Client: The target is ribosome-binding factor A from Bacteroidota, with this sequence: MESKRQQKFSRLIQKELADIFQREVPHLFGGAYISVSVVRVSPDLGVAKVYLSIMMAQNNEAVLQEVRINSKTIRHQLAQRIKNQVRIIPELIFYLDDTAEYAAKIDKLFDNLEIPPASEDDEDDETYPNK

The starting binder is a nanobody, with this sequence: QVKLEESGGGSVQTGGSLRLTCAASGRTPTINAMGWFRQAPGKEREFVSGINVRIGTTGYADSVKGRFTISRDNAKNTVDLQMNSLKPEDTAIYYCAAMAPSSPGHPYPFYMYWGQGTQVTVSS

Predicted complex (target, then binder):
């Protein structure tokens, strides 16, 4: 089960990556439309697993490969957007959402770790209030 | 909810042309992408062409590049597929697709919505 801190970070990453795919890098992927279905962050917030829905493309695996080739550029764009909100910029690992068997396997692995929530007093200056 | 209605299907001879139109209607969220897929008898549905509504980039399957052109009418919320130099292997049911925000509470933020399809038949 993900901590509250992991959940907040996952939502931030998902929001910013969705915008990056729409505004900053869409020409790298032809006419394909790339949606971020879910983001799973590691307990230390150092790695983000990003599950992509790829639409309007003949070969989704080929588009995923292009995303992976451009991962440094995408991470740089992410860093520019969130560096003032978070202490760490995660490494990004991209997967296709249509690998449902693999995604379900990864979800079960995270559920089995049972990592405690991060302290709310230990949060960076984030733009989203902690209610 | 996005409702999609296709029109313009029919029969033509090899080398002919058809123009398909897809109209999106209903209580409409913002549509992010629209496109066309096709399914021939006994085959899986395959991508034909798509357009990213926000930035206007287009994509085509290799089998239709140079023959088909996708375009969007922003004022009418429609997408057209101009199909030229048609071949018998283009015979299929053509489905319009749109990617739009899902309803609140849905597990995914966006869904692909589908029309009912229109038949295109290309005879030799």
């Amino acid at each position: 089960m993900e901590s509250k801190r992991q959940q907040k970070f996952s939502r931030l990453i998902q929001k910013e990556l969705a915008d990056i795919f729409q505004r900053e890098v869409p020409h790298l992927f032809g006419g394909a439309y790339i949606s971020v279905s879910v983001v799973r962050v590691s307990p230390d917030l150092g790695v983000a697993k990003v599950y992509l829905s790829i639409m309007m493309a003949q070969n989704n695996e080929a588009v995923l490969q292009e995303v992976r080739i451009n991962s440094k550029t995408i991470r740089h764009q992410l860093a520019q957007r969130i560096k003032n909100q978070v202490r760490i910029i995660p490494e990004l690992i991209f997967y296709l959402d249509d690998t449902a068997e693999y995604a379900a396997k990864i979800d079960k692995l995270f559920d089995n770790l049972e990592i405690p929530p991060a302290s709310e007093d230990d949060e960076d200056d984030e733009t989203y209030p902690n209610k | 909810q996005v409702k999609l209605e296709e029109s313009g299907g029919g029969s033509v001879q090899t080398g002919g042309s058809l123009r398909l139109t897809c109209a999106a209607s209903g209580r409409t969220p913002t549509i992010n992408a629209m496109g066309w897929f096709r399914q021939a008898p006994g085959k899986e549905r395959e991508f034909v062409s798509g357009i990213n509504v926000r930035i206007g980039t287009t994509g085509y399957a290799d089998s239709v590049k140079g023959r088909f052109t996708i375009s969007r009418d922003n004022a009418k919320n429609t997408v057209d597929l101009q199909m030229n130099s048609l071949k018998p292997e283009d015979t299929a049911i053509y489905y319009c697709a749109a990617m739009a925000p899902s309803s609140p509470g849905h597990p995914y933020p966006f869904y692909m919505y589908w029309g009912q399809g229109t038949q295109v038949t290309v005879s030799s």

Which part of the target are we discussing?

Consultant: The site comprises the target's Q22, R23, P26 and H27 in helices, Y33, S35 and M55 in strands, and G30, G31, M56, A57 and Q58 in loops. Numbering runs sequentially along each chain, without an antibody scheme. Every structure here is computed, and every binding outcome is inferred from those structures rather than measured. The starting nanobody has no reliable pose on the target.

Client: Each trial edits the best design so far, which we can call the parent. What does G50E in CDR2 do?

Consultant: It is predicted to be damaging, so the starting design remains the parent. Glutamate adds bulk and negative charge where there was no side chain. Neither version docks convincingly, so I cannot trace the loss to a contact.

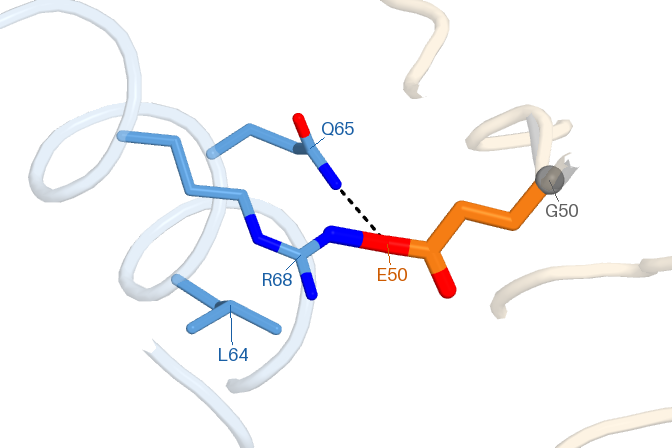
G50E, with the old binder laid onto the new pose, the old residue in gray, the new one in orange and the target's L64, Q65 and R68 in blue. Only one of the repeated predictions is pictured each time, with dashes for its possible hydrogen bonds; the text goes by what most predictions agree on, which may be fewer bonds.

Client: What about N32R in CDR1 together with N52S in CDR2?

Consultant: The pair is predicted to diminish binding and is dropped. One asparagine becomes long and positively charged, while the other becomes smaller and stays polar. With no dependable pose before or after, their effects cannot be separated.

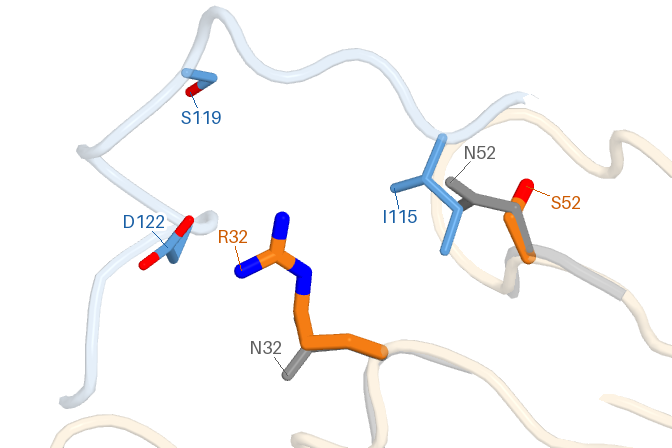
N32R and N52S, with the old binder laid onto the new pose and the target's I115, S119 and D122.

Client: And T58V in CDR2?

Consultant: That edit is predicted to be tolerated, leaving things about level, and the parent stays. Valine keeps threonine's branched shape but replaces its hydroxyl with a methyl group. The binder's placement remains uncertain either way.

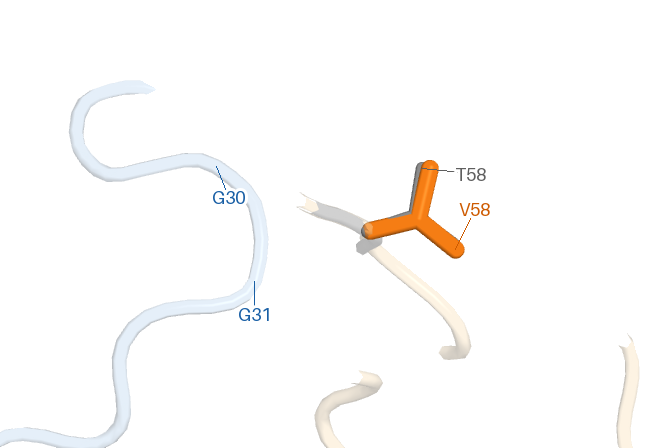
T58V, with the old binder laid onto the new pose and the target's G30 and G31.

Client: How does A97G, at the base of CDR3, fare?

Consultant: This variant is expected to be a weaker binder and is set aside. Glycine removes a methyl group and frees the backbone, which might loosen the loop's footing. That is only an inference, as neither design has a trustworthy pose.

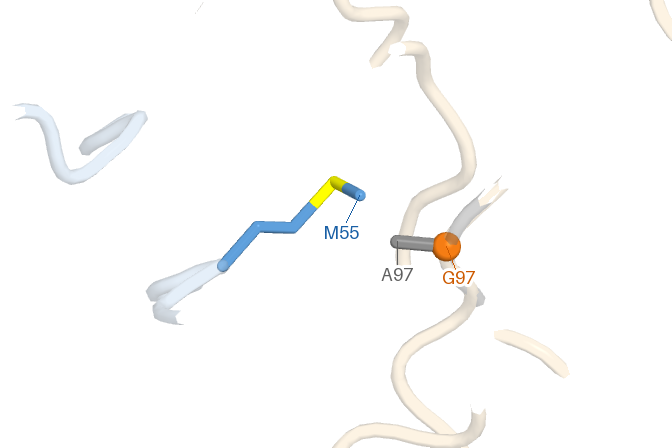
A97G, with the old binder laid onto the new pose and the target's M55.

Client: Suppose we combine G35F in CDR1 with R54L in CDR2?

Consultant: Together they are predicted to be damaging, so neither is kept. They add an aromatic ring and exchange a positive charge for a hydrophobic side chain. The binder still finds no settled position, and no contact explains the result.

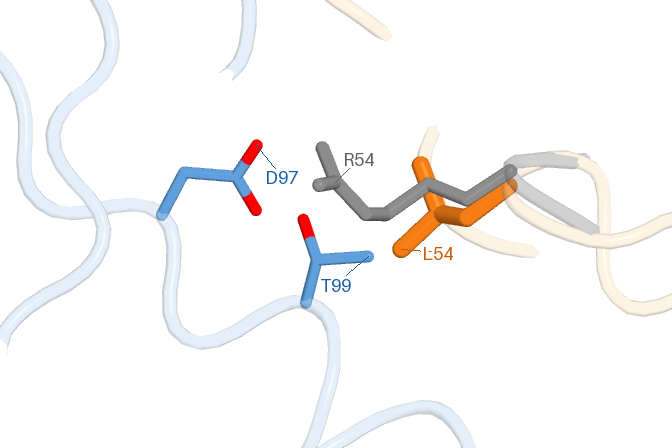
R54L, with the old binder laid onto the new pose and the target's D97 and T99.

Client: Back at the binder's position 50, what happens with G50L?

Consultant: Leucine is predicted to diminish binding, and the parent keeps glycine. Since a charged and a hydrophobic replacement both lose ground, there may be little room for a side chain here. Without a reliable pose, that remains tentative.

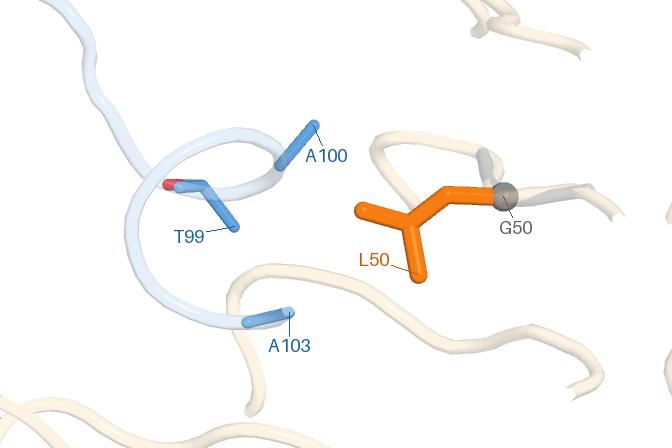
G50L, with the old binder laid onto the new pose and the target's T99, A100 and A103.

Client: What does G35D with R54Y give?

Consultant: It is expected to give a weaker binder, leaving the parent unchanged. Adding aspartate and removing arginine make the nanobody more negative, but the docking is still too uncertain to assign a cause to either edit.

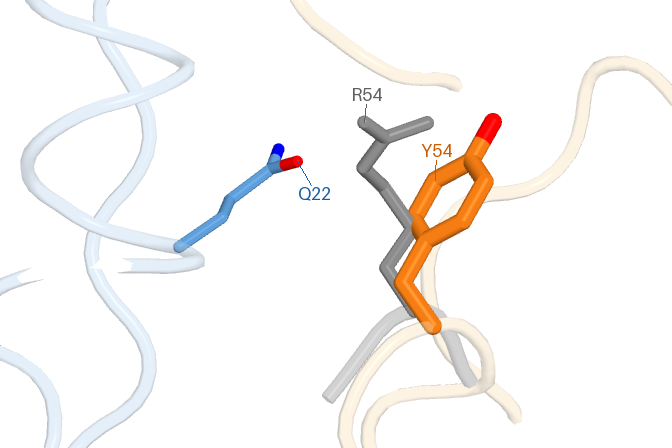
R54Y, with the old binder laid onto the new pose and the target's Q22.

Client: What is the outcome of F110P in CDR3?

Consultant: It is predicted to be advantageous, and this design becomes the parent. With phenylalanine there was no credible pose, whereas P110 now rests against the target's Y33 and S35. Proline restricts the backbone and offers a compact nonpolar ring, a shape that often sits well against tyrosine. Either property could help CDR3 settle on this strand.

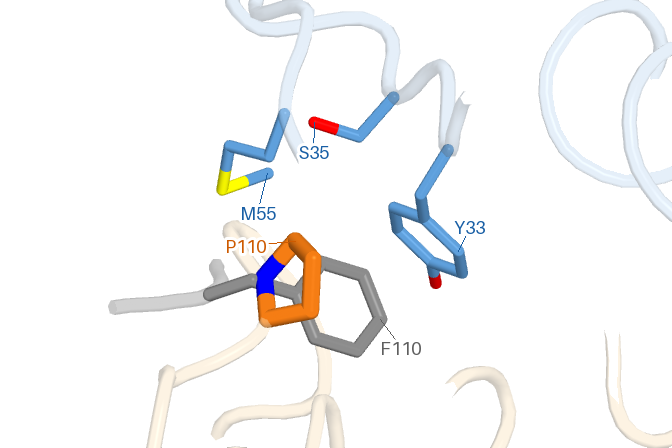
F110P, shown with the target's Y33, S35 and M55.

Client: On that parent, what do M99V and Y108N, both in CDR3, do?

Consultant: They are predicted to boost binding greatly, and both are carried forward. The binder's M99 lay against the target's Y33, M55 and M56, and V99 keeps those partners while the pose shifts. Position 108 makes no consistent target contact as either tyrosine or asparagine.

A shorter, less flexible hydrophobic side chain at 99 may let the binder seat better on the aromatic ring and methionines. However, the change at 108 could also reshape the loop, so neither edit can take the credit alone.

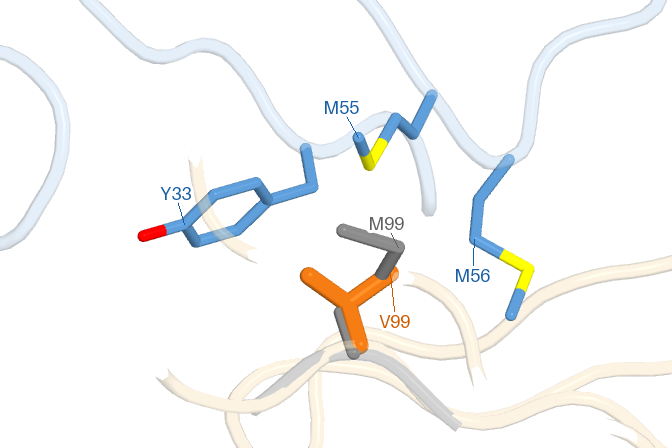
M99V, with the old binder laid onto the new pose and the target's Y33, M55 and M56.

Client: What if the same position takes V99Y?

Consultant: That is predicted to be severely damaging, so valine stays. Its contacts with the target's Y33, M55 and M56 give way to a complex with no reliable pose. Methionine and valine both fit here, which suggests that the patch accepts a flexible or compact nonpolar side chain but cannot accommodate tyrosine's broad, rigid ring.

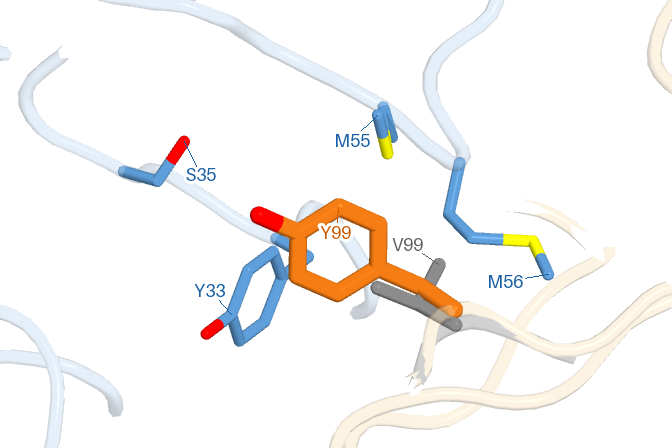
V99Y, with the variant laid onto the earlier design's pose and the target's Y33, S35, M55 and M56.

Client: How about A33K in CDR1 with P110S in CDR3?

Consultant: The result is expected to be a much weaker binder and is discarded. In the parent, the binder's A33 grazes the target's G31, Y33 and M56, while P110 sits on the target's Y33 and S35. The variant no longer docks convincingly. Lysine may crowd a close, largely nonpolar spot, and serine gives up proline's ring and rigidity. Either could account for the loss.

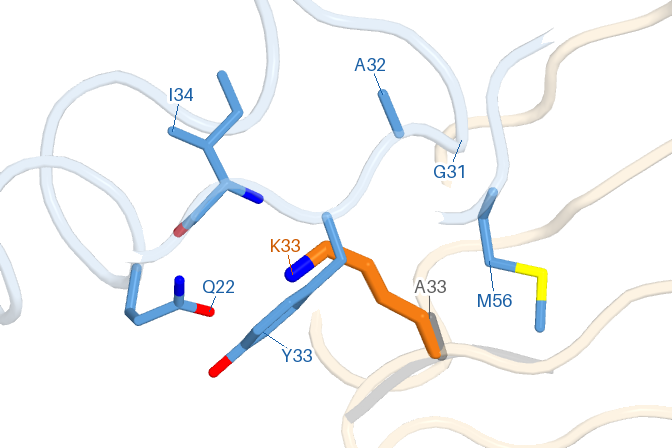
A33K, with the variant laid onto the earlier design's pose and the target's Q22, G31, Y33 and M56.

Client: What does N52M in CDR2 do by itself?

Consultant: It is predicted to diminish binding sharply, and asparagine is retained. The binder's N52 only brushes the target's P26, G30 and G31. Methionine instead lies against the target's Y33, and the pose shifts. The binder's I55 loses its contact with the target's H27, and the binder's T57 loses its hydrogen bond to the backbone of the target's G30.

The new hydrophobic contact apparently comes at the expense of the neighboring CDR2 interactions. A residue with little direct contact can still matter to how its loop sits.

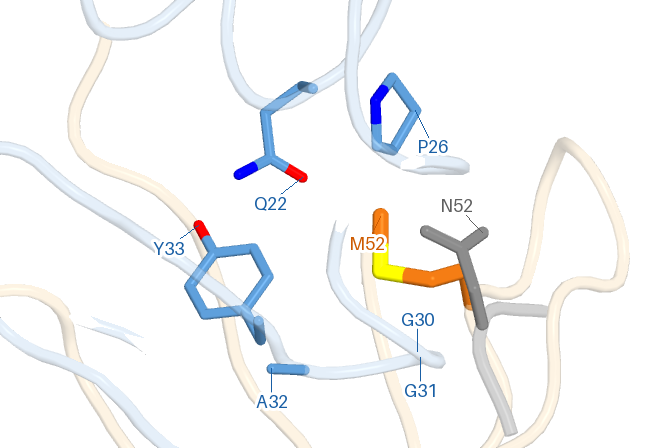
N52M, shown with the target's P26, G30, G31 and Y33.

Client: And N52L combined with P110W?

Consultant: This pair is predicted to be highly damaging, so the parent stands. The light touch of N52 on the target's P26, G30 and G31 and the packing of P110 on its Y33 and S35 are replaced by an uncertain pose. Leucine might disturb CDR2 as methionine seems to, while tryptophan restores a large aromatic to a position where proline outperforms phenylalanine. The trial cannot divide the blame.

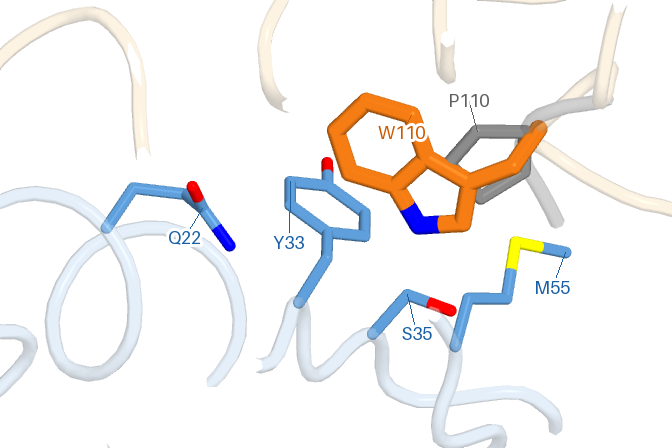
P110W, with the variant laid onto the earlier design's pose and the target's Y33, S35 and M55.

Client: What follows from G35R in CDR1 and I55T in CDR2?

Consultant: A far weaker binder is expected, and neither edit is kept. The binder's G35 just reaches the target's M56, and the binder's I55 nestles against the target's P26 and H27. After the edits, no dependable pose remains. Arginine may be too large beside the methionine, and threonine offers less nonpolar surface to the two rings. All the replacements of G35 so far fare poorly, but each comes with another edit, so its own role is unresolved.

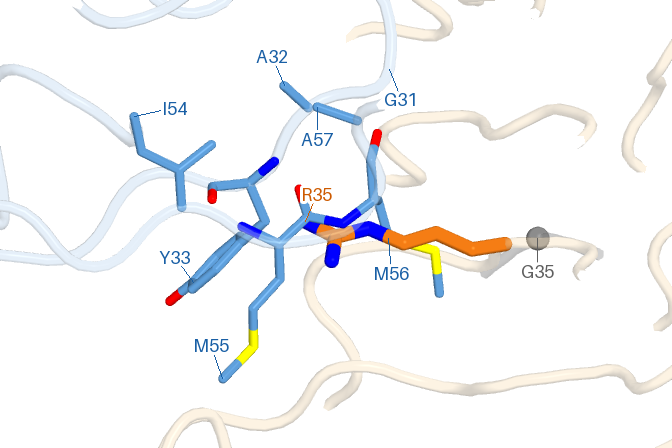
G35R, with the variant laid onto the earlier design's pose and the target's Y33, M55, M56 and A57.

Client: How does N108K in CDR3 compare?

Consultant: It is predicted to diminish binding, so N108 stays. Neither asparagine nor lysine holds a steady contact with the target. Elsewhere, the binder's N32 gains a hydrogen bond to the target's Y33, yet the design still falls behind. The contacts do not explain this, and an extra hydrogen bond is evidently no guarantee of improvement.

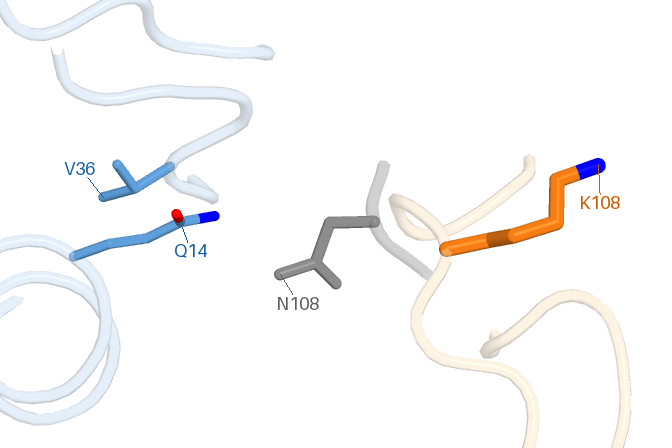
N108K, shown with the target's Q14 and V36.

Client: What about P109I, next door?

Consultant: It is predicted to boost binding and is adopted. The binder's P109 skims the target's S35, whereas isoleucine has no lasting target contact, so direct packing does not account for the gain. Removing one of two consecutive prolines might let the loop present P110 more comfortably, though that is an inference.

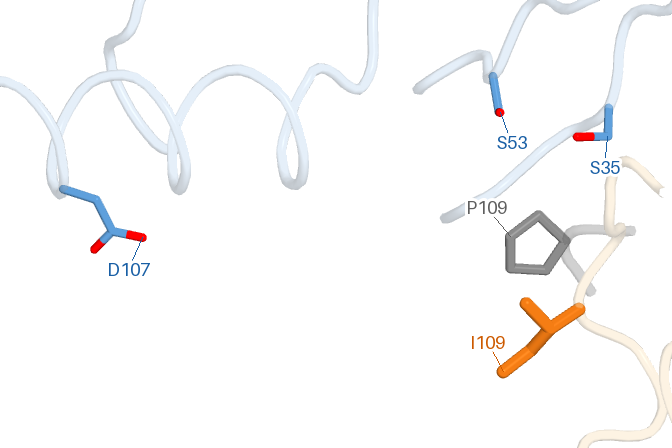
P109I, shown with the target's S35, S53 and D107.

Client: Which design is best overall?

Consultant: The one carrying M99V, Y108N, P109I and F110P, all in CDR3. It is expected to be a much stronger binder than the starting design, although confidence in its modelled interface is only moderate.

Its sequence is: QVKLEESGGGSVQTGGSLRLTCAASGRTPTINAMGWFRQAPGKEREFVSGINVRIGTTGYADSVKGRFTISRDNAKNTVDLQMNSLKPEDTAIYYCAAVAPSSPGHPNIPYMYWGQGTQVTVSS

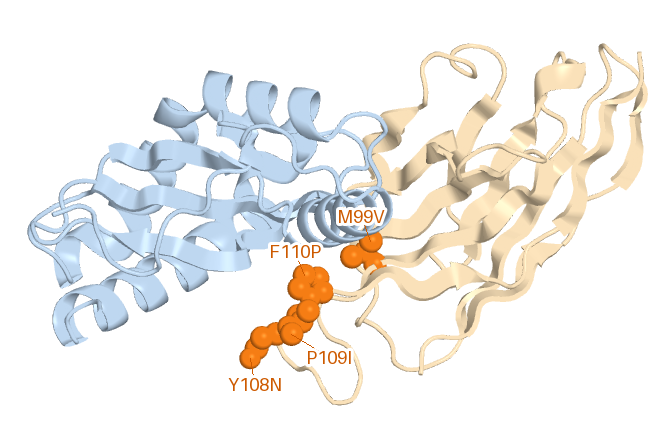
The whole final complex, with the target in pale blue, the binder in pale orange and the side chains that differ from the start as orange spheres.

Client: So what does this target want from a binder?

Consultant: The predictions favor compact, mostly nonpolar side chains against the target's Y33, M55 and M56. The binder's V99 and P110 both meet Y33 and M55, with P110 also reaching the target's S35. Around them, the binder's N32 lies on Y33, its M112 on M55, and its A33 and framework F37 on M56. Its framework F47 covers the target's M56, A57 and Q58, and the backbone of its D62 hydrogen-bonds to Q58.

In CDR2, the predictions favor keeping N52, the hydrophobic I55 against the target's P26 and H27, and T57, which touches the target's H27 and hydrogen-bonds to the backbone of its G30. The binder's R54 sits near the target's R23, a possible repulsion, but no trial replaces it alone.

They disfavor large aromatics at the binder's 99 and 110, methionine at 52 and, less certainly, added bulk at 33, 35 and 50. Even without steady target contact, asparagine is preferred to lysine at 108 and isoleucine to proline at 109, so the residues that may shape CDR3 deserve attention alongside those that touch the target.